Scientist: This site on ribosomal RNA small subunit methyltransferase B from Enterobacterales mixes greasy helical surfaces with charged side chains and exposed backbone. How can an antibody Fv cover the hydrophobic parts while satisfying the polar ones?

The target sequence is: MKNNYNLRSIAAQTIGQVLDQGQSLSTLLPALNNKISDKDRALLQELCFGTLRVLPQLEWCIQQLMAKPMVGKQRTLHYLLMVGMYQLLYTRIPAHAAWRKRSMARWR

The starting Fv, numbered sequentially along each chain, is: VH: EVKLVESGGGLVKPGGSLKLSCTASGITINLFRMSWVRQIPEKRLEWVASISYSGSISYPDSVKGRFTISRDNVRNILYLQMSSLRSEDTALYYCARAQSLNYWGQGTLVTVSS VL: DIVMTQAAFSNPVTLGTSASISCRSTKSLLEGDDLINLYWYLQKPGQSPQLLIYQVSNRFSGVPDRFSSSGSGTDFTLRISRVEAEDVGVYYCAQNFNNTRTFGGGTKLEIK

Colleague: Every structure and binding effect here is computed, not measured. Each round mutates the parent sequence, the best design so far, and only improvements carry forward. Binder residues are marked VH or VL; all others are the target's.

Scientist: Is it correct that VH leucine 31 to isoleucine, VH serine 100 to threonine and VL tyrosine 54 to tryptophan together outperform the parent sequence?

Colleague: No, predicted binding is far worse. Originally, VH Leu31 touches Met66 and Pro69, VH Ser100 grazes Pro56, and VL Tyr54 contacts Pro56 and Gln57. The variant has no reliable pose, so the cause is unclear.

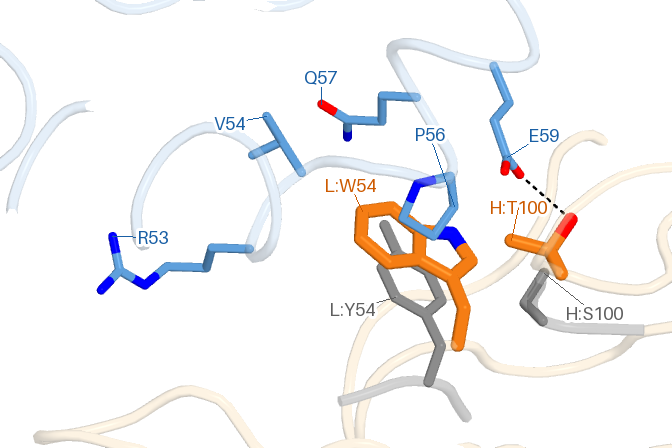
VL tyrosine 54 to tryptophan and VH serine 100 to threonine near Pro56, with old side chains gray, new ones orange and target residues blue. These views use one predicted model apiece and draw its polar contacts as dashes; the text counts only contacts that most of the models share.

Scientist: Is binding worse or better with VH asparagine 102 to histidine and VL asparagine 58 to isoleucine?

Colleague: Better, by prediction, so both stay. VH 102 still only brushes Glu59, but VL Ile58 now rests against Arg53, whose aliphatic stem plausibly suits a hydrophobic neighbor.

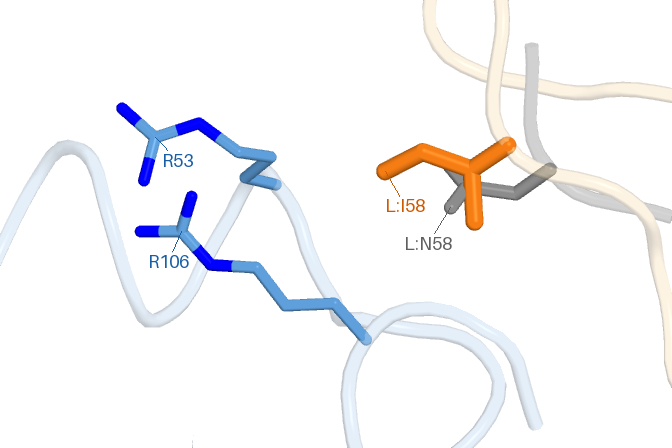
VL asparagine 58 to isoleucine, with Arg53 and Arg106.

Scientist: Which way do VH serine 54 to asparagine and VL leucine 35 to valine shift affinity?

Colleague: Sharply downward, in the model. VH Ser54 hydrogen-bonds to Asp20, and VL Leu35 nestles against Phe49, Leu52 and Arg53. Valine may be too short, but no dependable pose emerges to check.

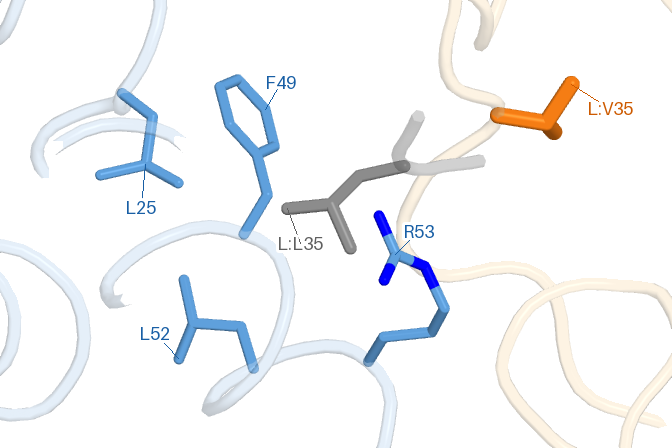
VL leucine 35 to valine, overlaid on the earlier pose near Phe49 and Leu52.

Scientist: Do VH leucine 31 to serine, VH serine 56 to arginine and VL aspartate 34 to glutamate leave affinity intact?

Colleague: No, predicted affinity drops. VH 31 trades hydrophobic packing for a backbone bond to Arg75, VH 56 moves from Asp20 to Gln21, and VL Glu34 pairs with Arg53. The pose shifts and VH Ser52 loses its Asp20 bond, perhaps outweighing those gains.

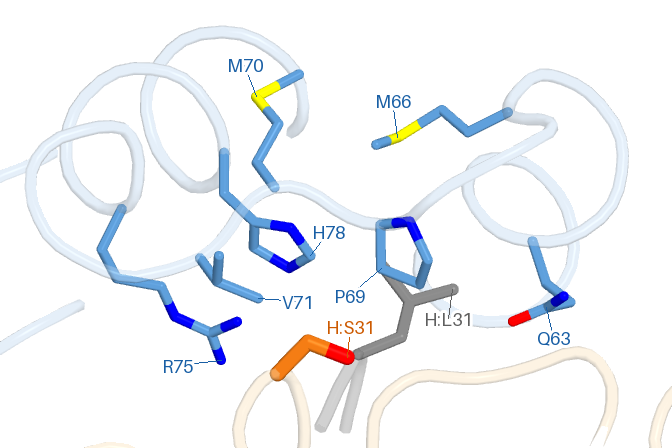
VH leucine 31 to serine, with Met66, Pro69 and Arg75.

Scientist: Would VH tyrosine 53 to phenylalanine with VH serine 100 to phenylalanine beat the parent sequence?

Colleague: No, it is predicted to be much weaker, with no trustworthy pose. VH Tyr53 lies against Arg75, His78 and Tyr79 and bonds to Met70's backbone. Losing its hydroxyl could hurt, as could added bulk at VH 100 near Pro56 and Glu59.

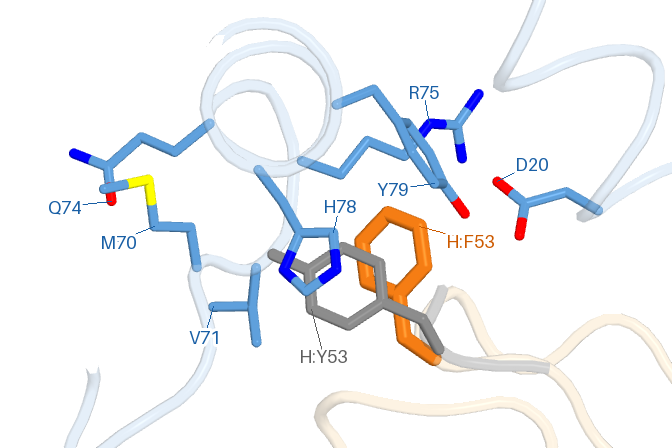
VH tyrosine 53 to phenylalanine, overlaid on the earlier pose near Met70 and Arg75.

Scientist: Worse or better with VH phenylalanine 32 to leucine and VH serine 54 to proline?

Colleague: Predicted binding is worse. The pose moves, with VH 32 leaving Ile62 and Gln63 for His78 and Met82. Proline, which lacks a hydrogen-bond donor, loses the bond to Asp20, a possible contributor.

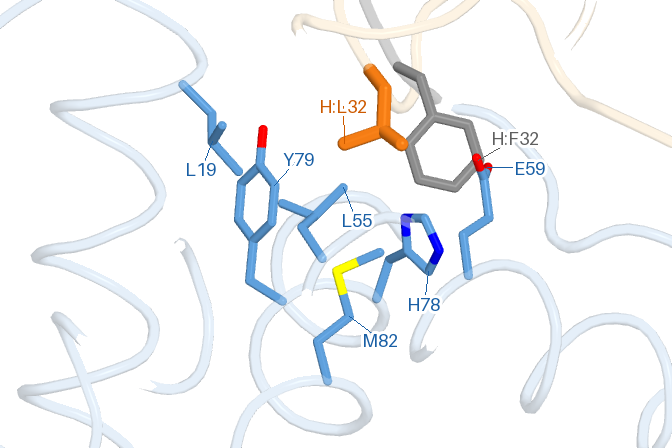
VH phenylalanine 32 to leucine near His78 and Met82, with the old binder overlaid on the new pose.

Scientist: Predict the direction for VL aspartate 33 to lysine with VL asparagine 37 to tryptophan.

Colleague: Upward; affinity likely rises, and both carry forward. Neither old residue makes steady contact. VL Lys33 just skims Phe49, while VL Trp37 reaches Leu52, plausibly burying more hydrophobic surface.

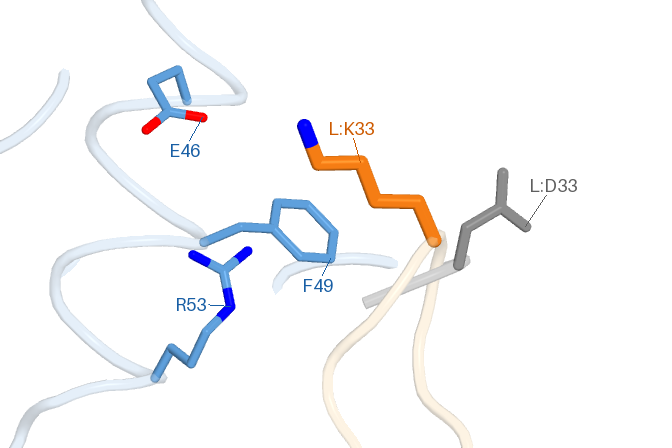
VL aspartate 33 to lysine, with Glu46, Phe49 and Arg53.

Scientist: Does affinity survive VH leucine 31 to glycine and VH glutamine 99 to tyrosine?

Colleague: Yes, computed affinity is about the same, so the parent sequence stands. VH Gly31 gives up Pro69 but keeps its backbone bond to Arg75. VH Tyr99 covers Leu19 and Leu55 as glutamine does, but loses the backbone bond to Glu59.

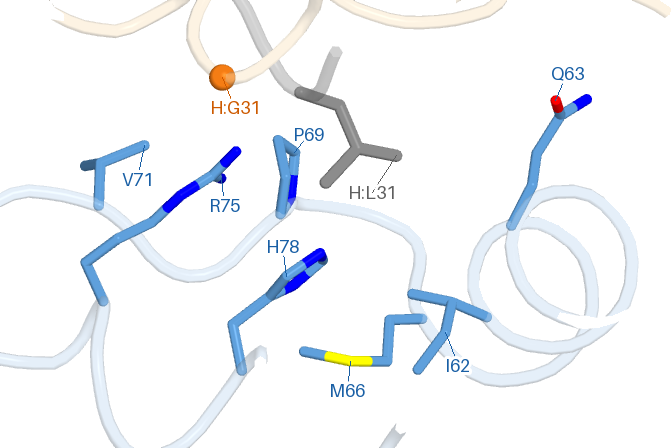
VH leucine 31 to glycine, with Pro69 and Arg75.

Scientist: Does combining VH glutamine 99 to tyrosine, VL phenylalanine 60 to methionine and VL asparagine 96 to valine outperform the parent sequence?

Colleague: It is predicted to, and all three stay. VH Tyr99 keeps both leucine contacts and the Glu59 bond, VL 60 still meets Pro56, and VL 96 remains without steady contact. VH Ser54 gains contacts with Asp20 and Arg75, but the mutations' own contacts don't explain the improvement.

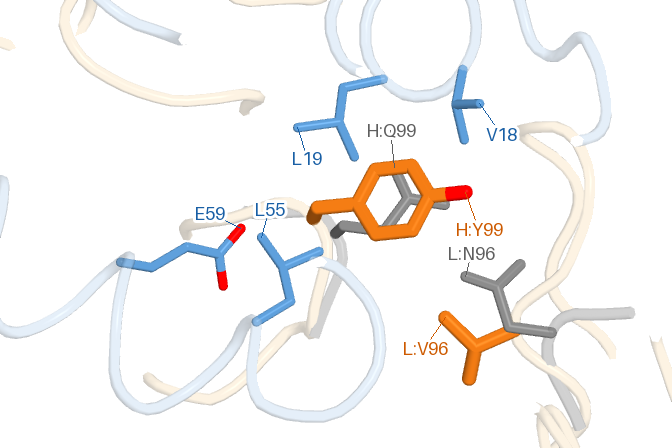
VH glutamine 99 to tyrosine and VL asparagine 96 to valine, with Leu19, Leu55 and Glu59.

Scientist: Is binding worse or better with VH leucine 31 to glycine and VL asparagine 98 to glycine?

Colleague: Better in the model, giving a new parent sequence. VH 31 swaps Met66 and Pro69 for a backbone bond to Arg75, and VL 98 eases off Gly22. VH Tyr53 gains Asp20, Val71 and Gly72, so the glycines may let the loops settle differently.

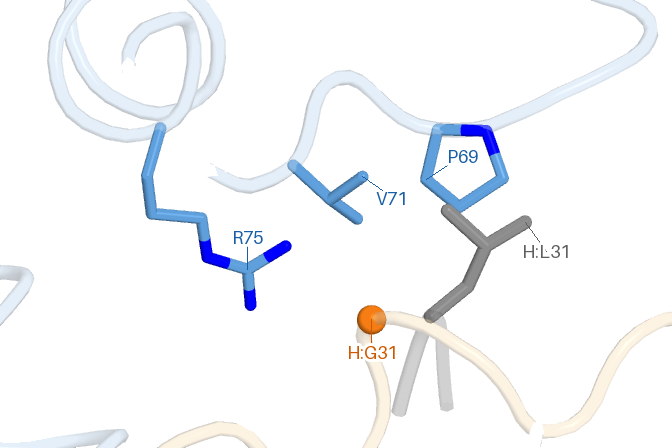
VH leucine 31 to glycine near Pro69 and Arg75, with the old binder overlaid on the new pose.

Scientist: Where does affinity go with VH tyrosine 103 to glycine, VL leucine 35 to glutamine and VL tyrosine 54 to leucine?

Colleague: Steeply downward, by prediction. VH 103 loses its bond to Gln63, VL 35 loses Leu52, and VL 54 loses Val54. Thinner coverage of that hydrophobic stretch is a plausible cause.

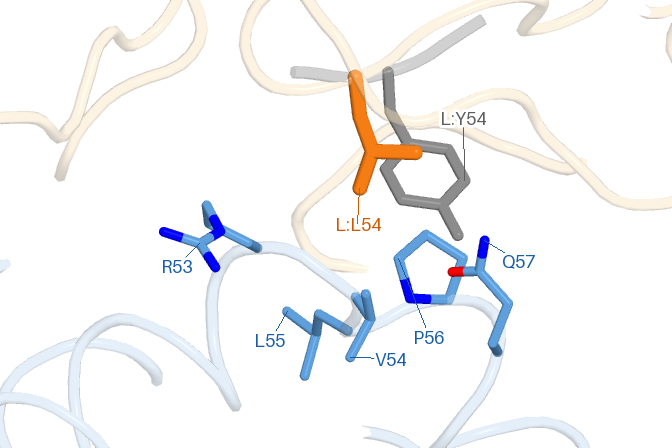
VL tyrosine 54 to leucine, with Val54 and Pro56.

Scientist: Is affinity intact after VH tyrosine 99 to histidine and VL asparagine 99 to lysine?

Colleague: No, it is expected to drop. VH His99 retains Leu19 and Leu55 and adds a backbone bond to Glu59, while VL Lys99 moves closer against Gly22. These contacts don't account for the loss.

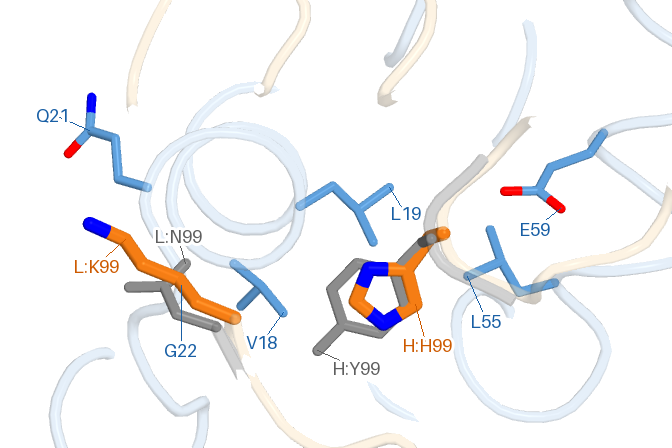
VH tyrosine 99 to histidine and VL asparagine 99 to lysine, with Leu19, Gly22 and Leu55.

Scientist: Is it fair to say VH tyrosine 103 to threonine with VL asparagine 99 to glutamine binds better?

Colleague: No, predicted performance is on par. VH 103 loses its Gln63 bond, while VL 99 goes from grazing Gln21 to bonding with its backbone. The effects may cancel, or both be small.

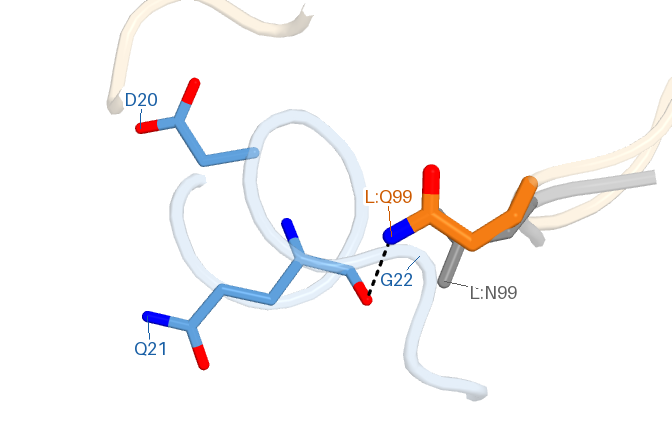
VL asparagine 99 to glutamine, with Gln21 and Gly22.

Scientist: Worse or better with VL glutamate 31 to leucine and VL lysine 33 to leucine?

Colleague: Far worse, as modelled. VL Glu31 hydrogen-bonds to the backbone of Leu25 and Ser26, which a leucine side chain cannot do. VL Leu33 gains packing against Phe49, apparently too little to compensate.

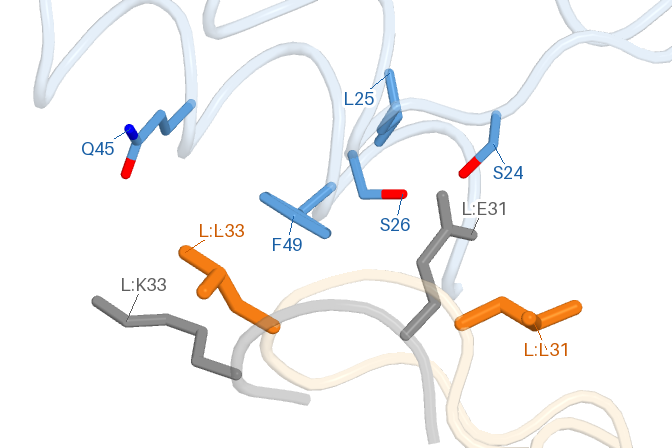
VL glutamate 31 to leucine and VL lysine 33 to leucine, with Leu25, Ser26 and Phe49.

Scientist: Which way do VH asparagine 30 to isoleucine and VL aspartate 34 to glutamate move affinity?

Colleague: Neither; it is likely unchanged. VH Ile30 firms up faint contacts with Pro69 and Val71. VL Glu34 keeps the Arg53 salt bridge and adds Phe49, but nears Glu46, where repulsion could offset the gains.

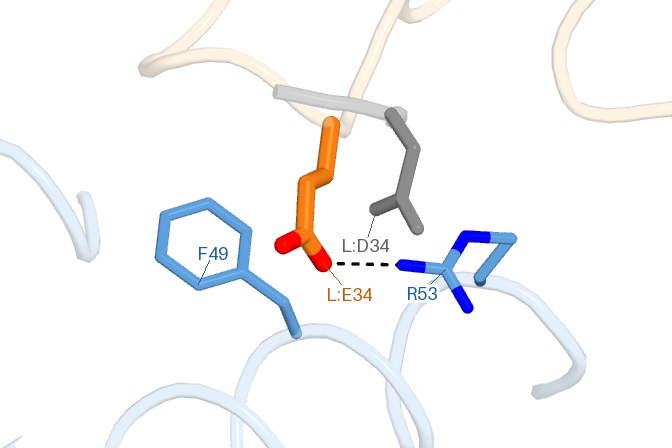
VL aspartate 34 to glutamate, with Phe49 and Arg53.

Scientist: Do VH tyrosine 53 to arginine, VH alanine 98 to threonine and VL leucine 35 to valine preserve affinity?

Colleague: No, predicted affinity falls heavily. In a shifted pose, VH 53 exchanges Val71 and Gly72 for Met70, His78 and Tyr79, and VH 98 leaves Glu59. VL Val35 keeps only Phe49, again suggesting that leucine's reach matters.

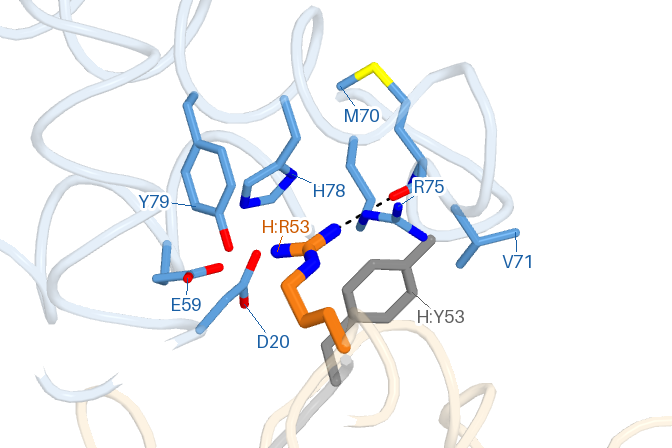
VH tyrosine 53 to arginine, with Val71, Arg75 and His78.

Scientist: Does VH arginine 33 to asparagine with VH arginine 97 to serine outperform the parent sequence?

Colleague: No, it is predicted to underperform. VH 33 still bonds to Leu19's backbone, but VH 97 loses Gln63, presumably because serine is too short. Removing two positive charges near an acidic surface may also matter.

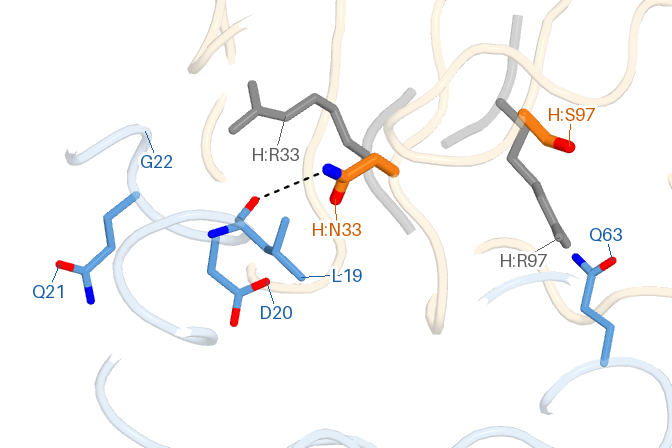
VH arginine 33 to asparagine and VH arginine 97 to serine, with Leu19 and Gln63.

Scientist: Is binding worse or better with VH asparagine 30 to leucine and VH tyrosine 103 to phenylalanine?

Colleague: Neither; predicted binding holds. VH Leu30 sits more firmly on Val71, and VH Phe103 gives up the Gln63 bond, which again looks dispensable.

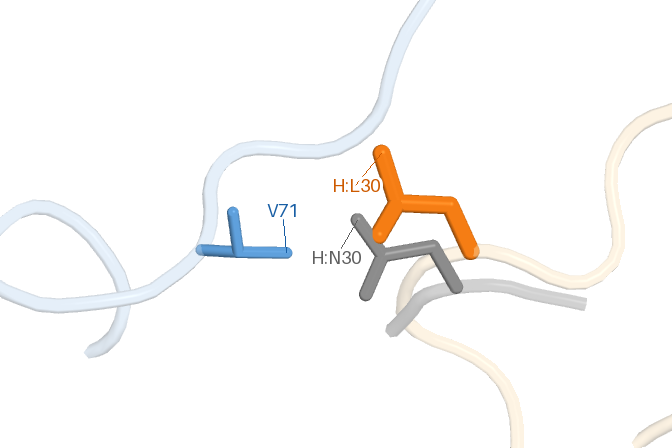
VH asparagine 30 to leucine, with Val71.

Scientist: Which design comes out best overall?

Colleague: The one from round ten, with a confidently modelled interface and far better predicted binding than the start: VH: EVKLVESGGGLVKPGGSLKLSCTASGITINGFRMSWVRQIPEKRLEWVASISYSGSISYPDSVKGRFTISRDNVRNILYLQMSSLRSEDTALYYCARAYSLHYWGQGTLVTVSS VL: DIVMTQAAFSNPVTLGTSASISCRSTKSLLEGKDLIWLYWYLQKPGQSPQLLIYQVSIRMSGVPDRFSSSGSGTDFTLRISRVEAEDVGVYYCAQVFGNTRTFGGGTKLEIK

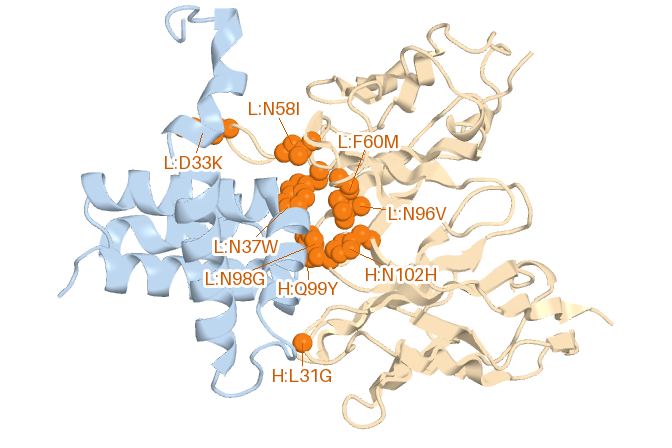
The final complex, with the target pale blue, the binder pale orange and side chains that differ from the start as orange spheres.

Scientist: So what does this target want from a binder?

Colleague: The predictions favor hydrophobic coverage from Phe49 to Pro56, supplied by VL Leu35, Trp37, Tyr54 and Ile58, with an acid at VL 34 facing Arg53. They favor aromatic rings at VH Tyr53, against Val71 and Arg75, and VH Tyr99, over Leu19 and Leu55. Around these sit polar anchors: VL Glu31 at the Leu25 and Ser26 backbone, small VH Ser52 and Ser54 at Asp20, and VH Arg97 at Gln63. Glycine fits at VH 31 and VL 98, while VH 30 and 103 appear tolerant.

Avoid shortening VL Leu35, replacing VL Tyr54 or VH Tyr53, or stripping the polar anchors. Since every round combines mutations, these preferences for individual positions remain inferences.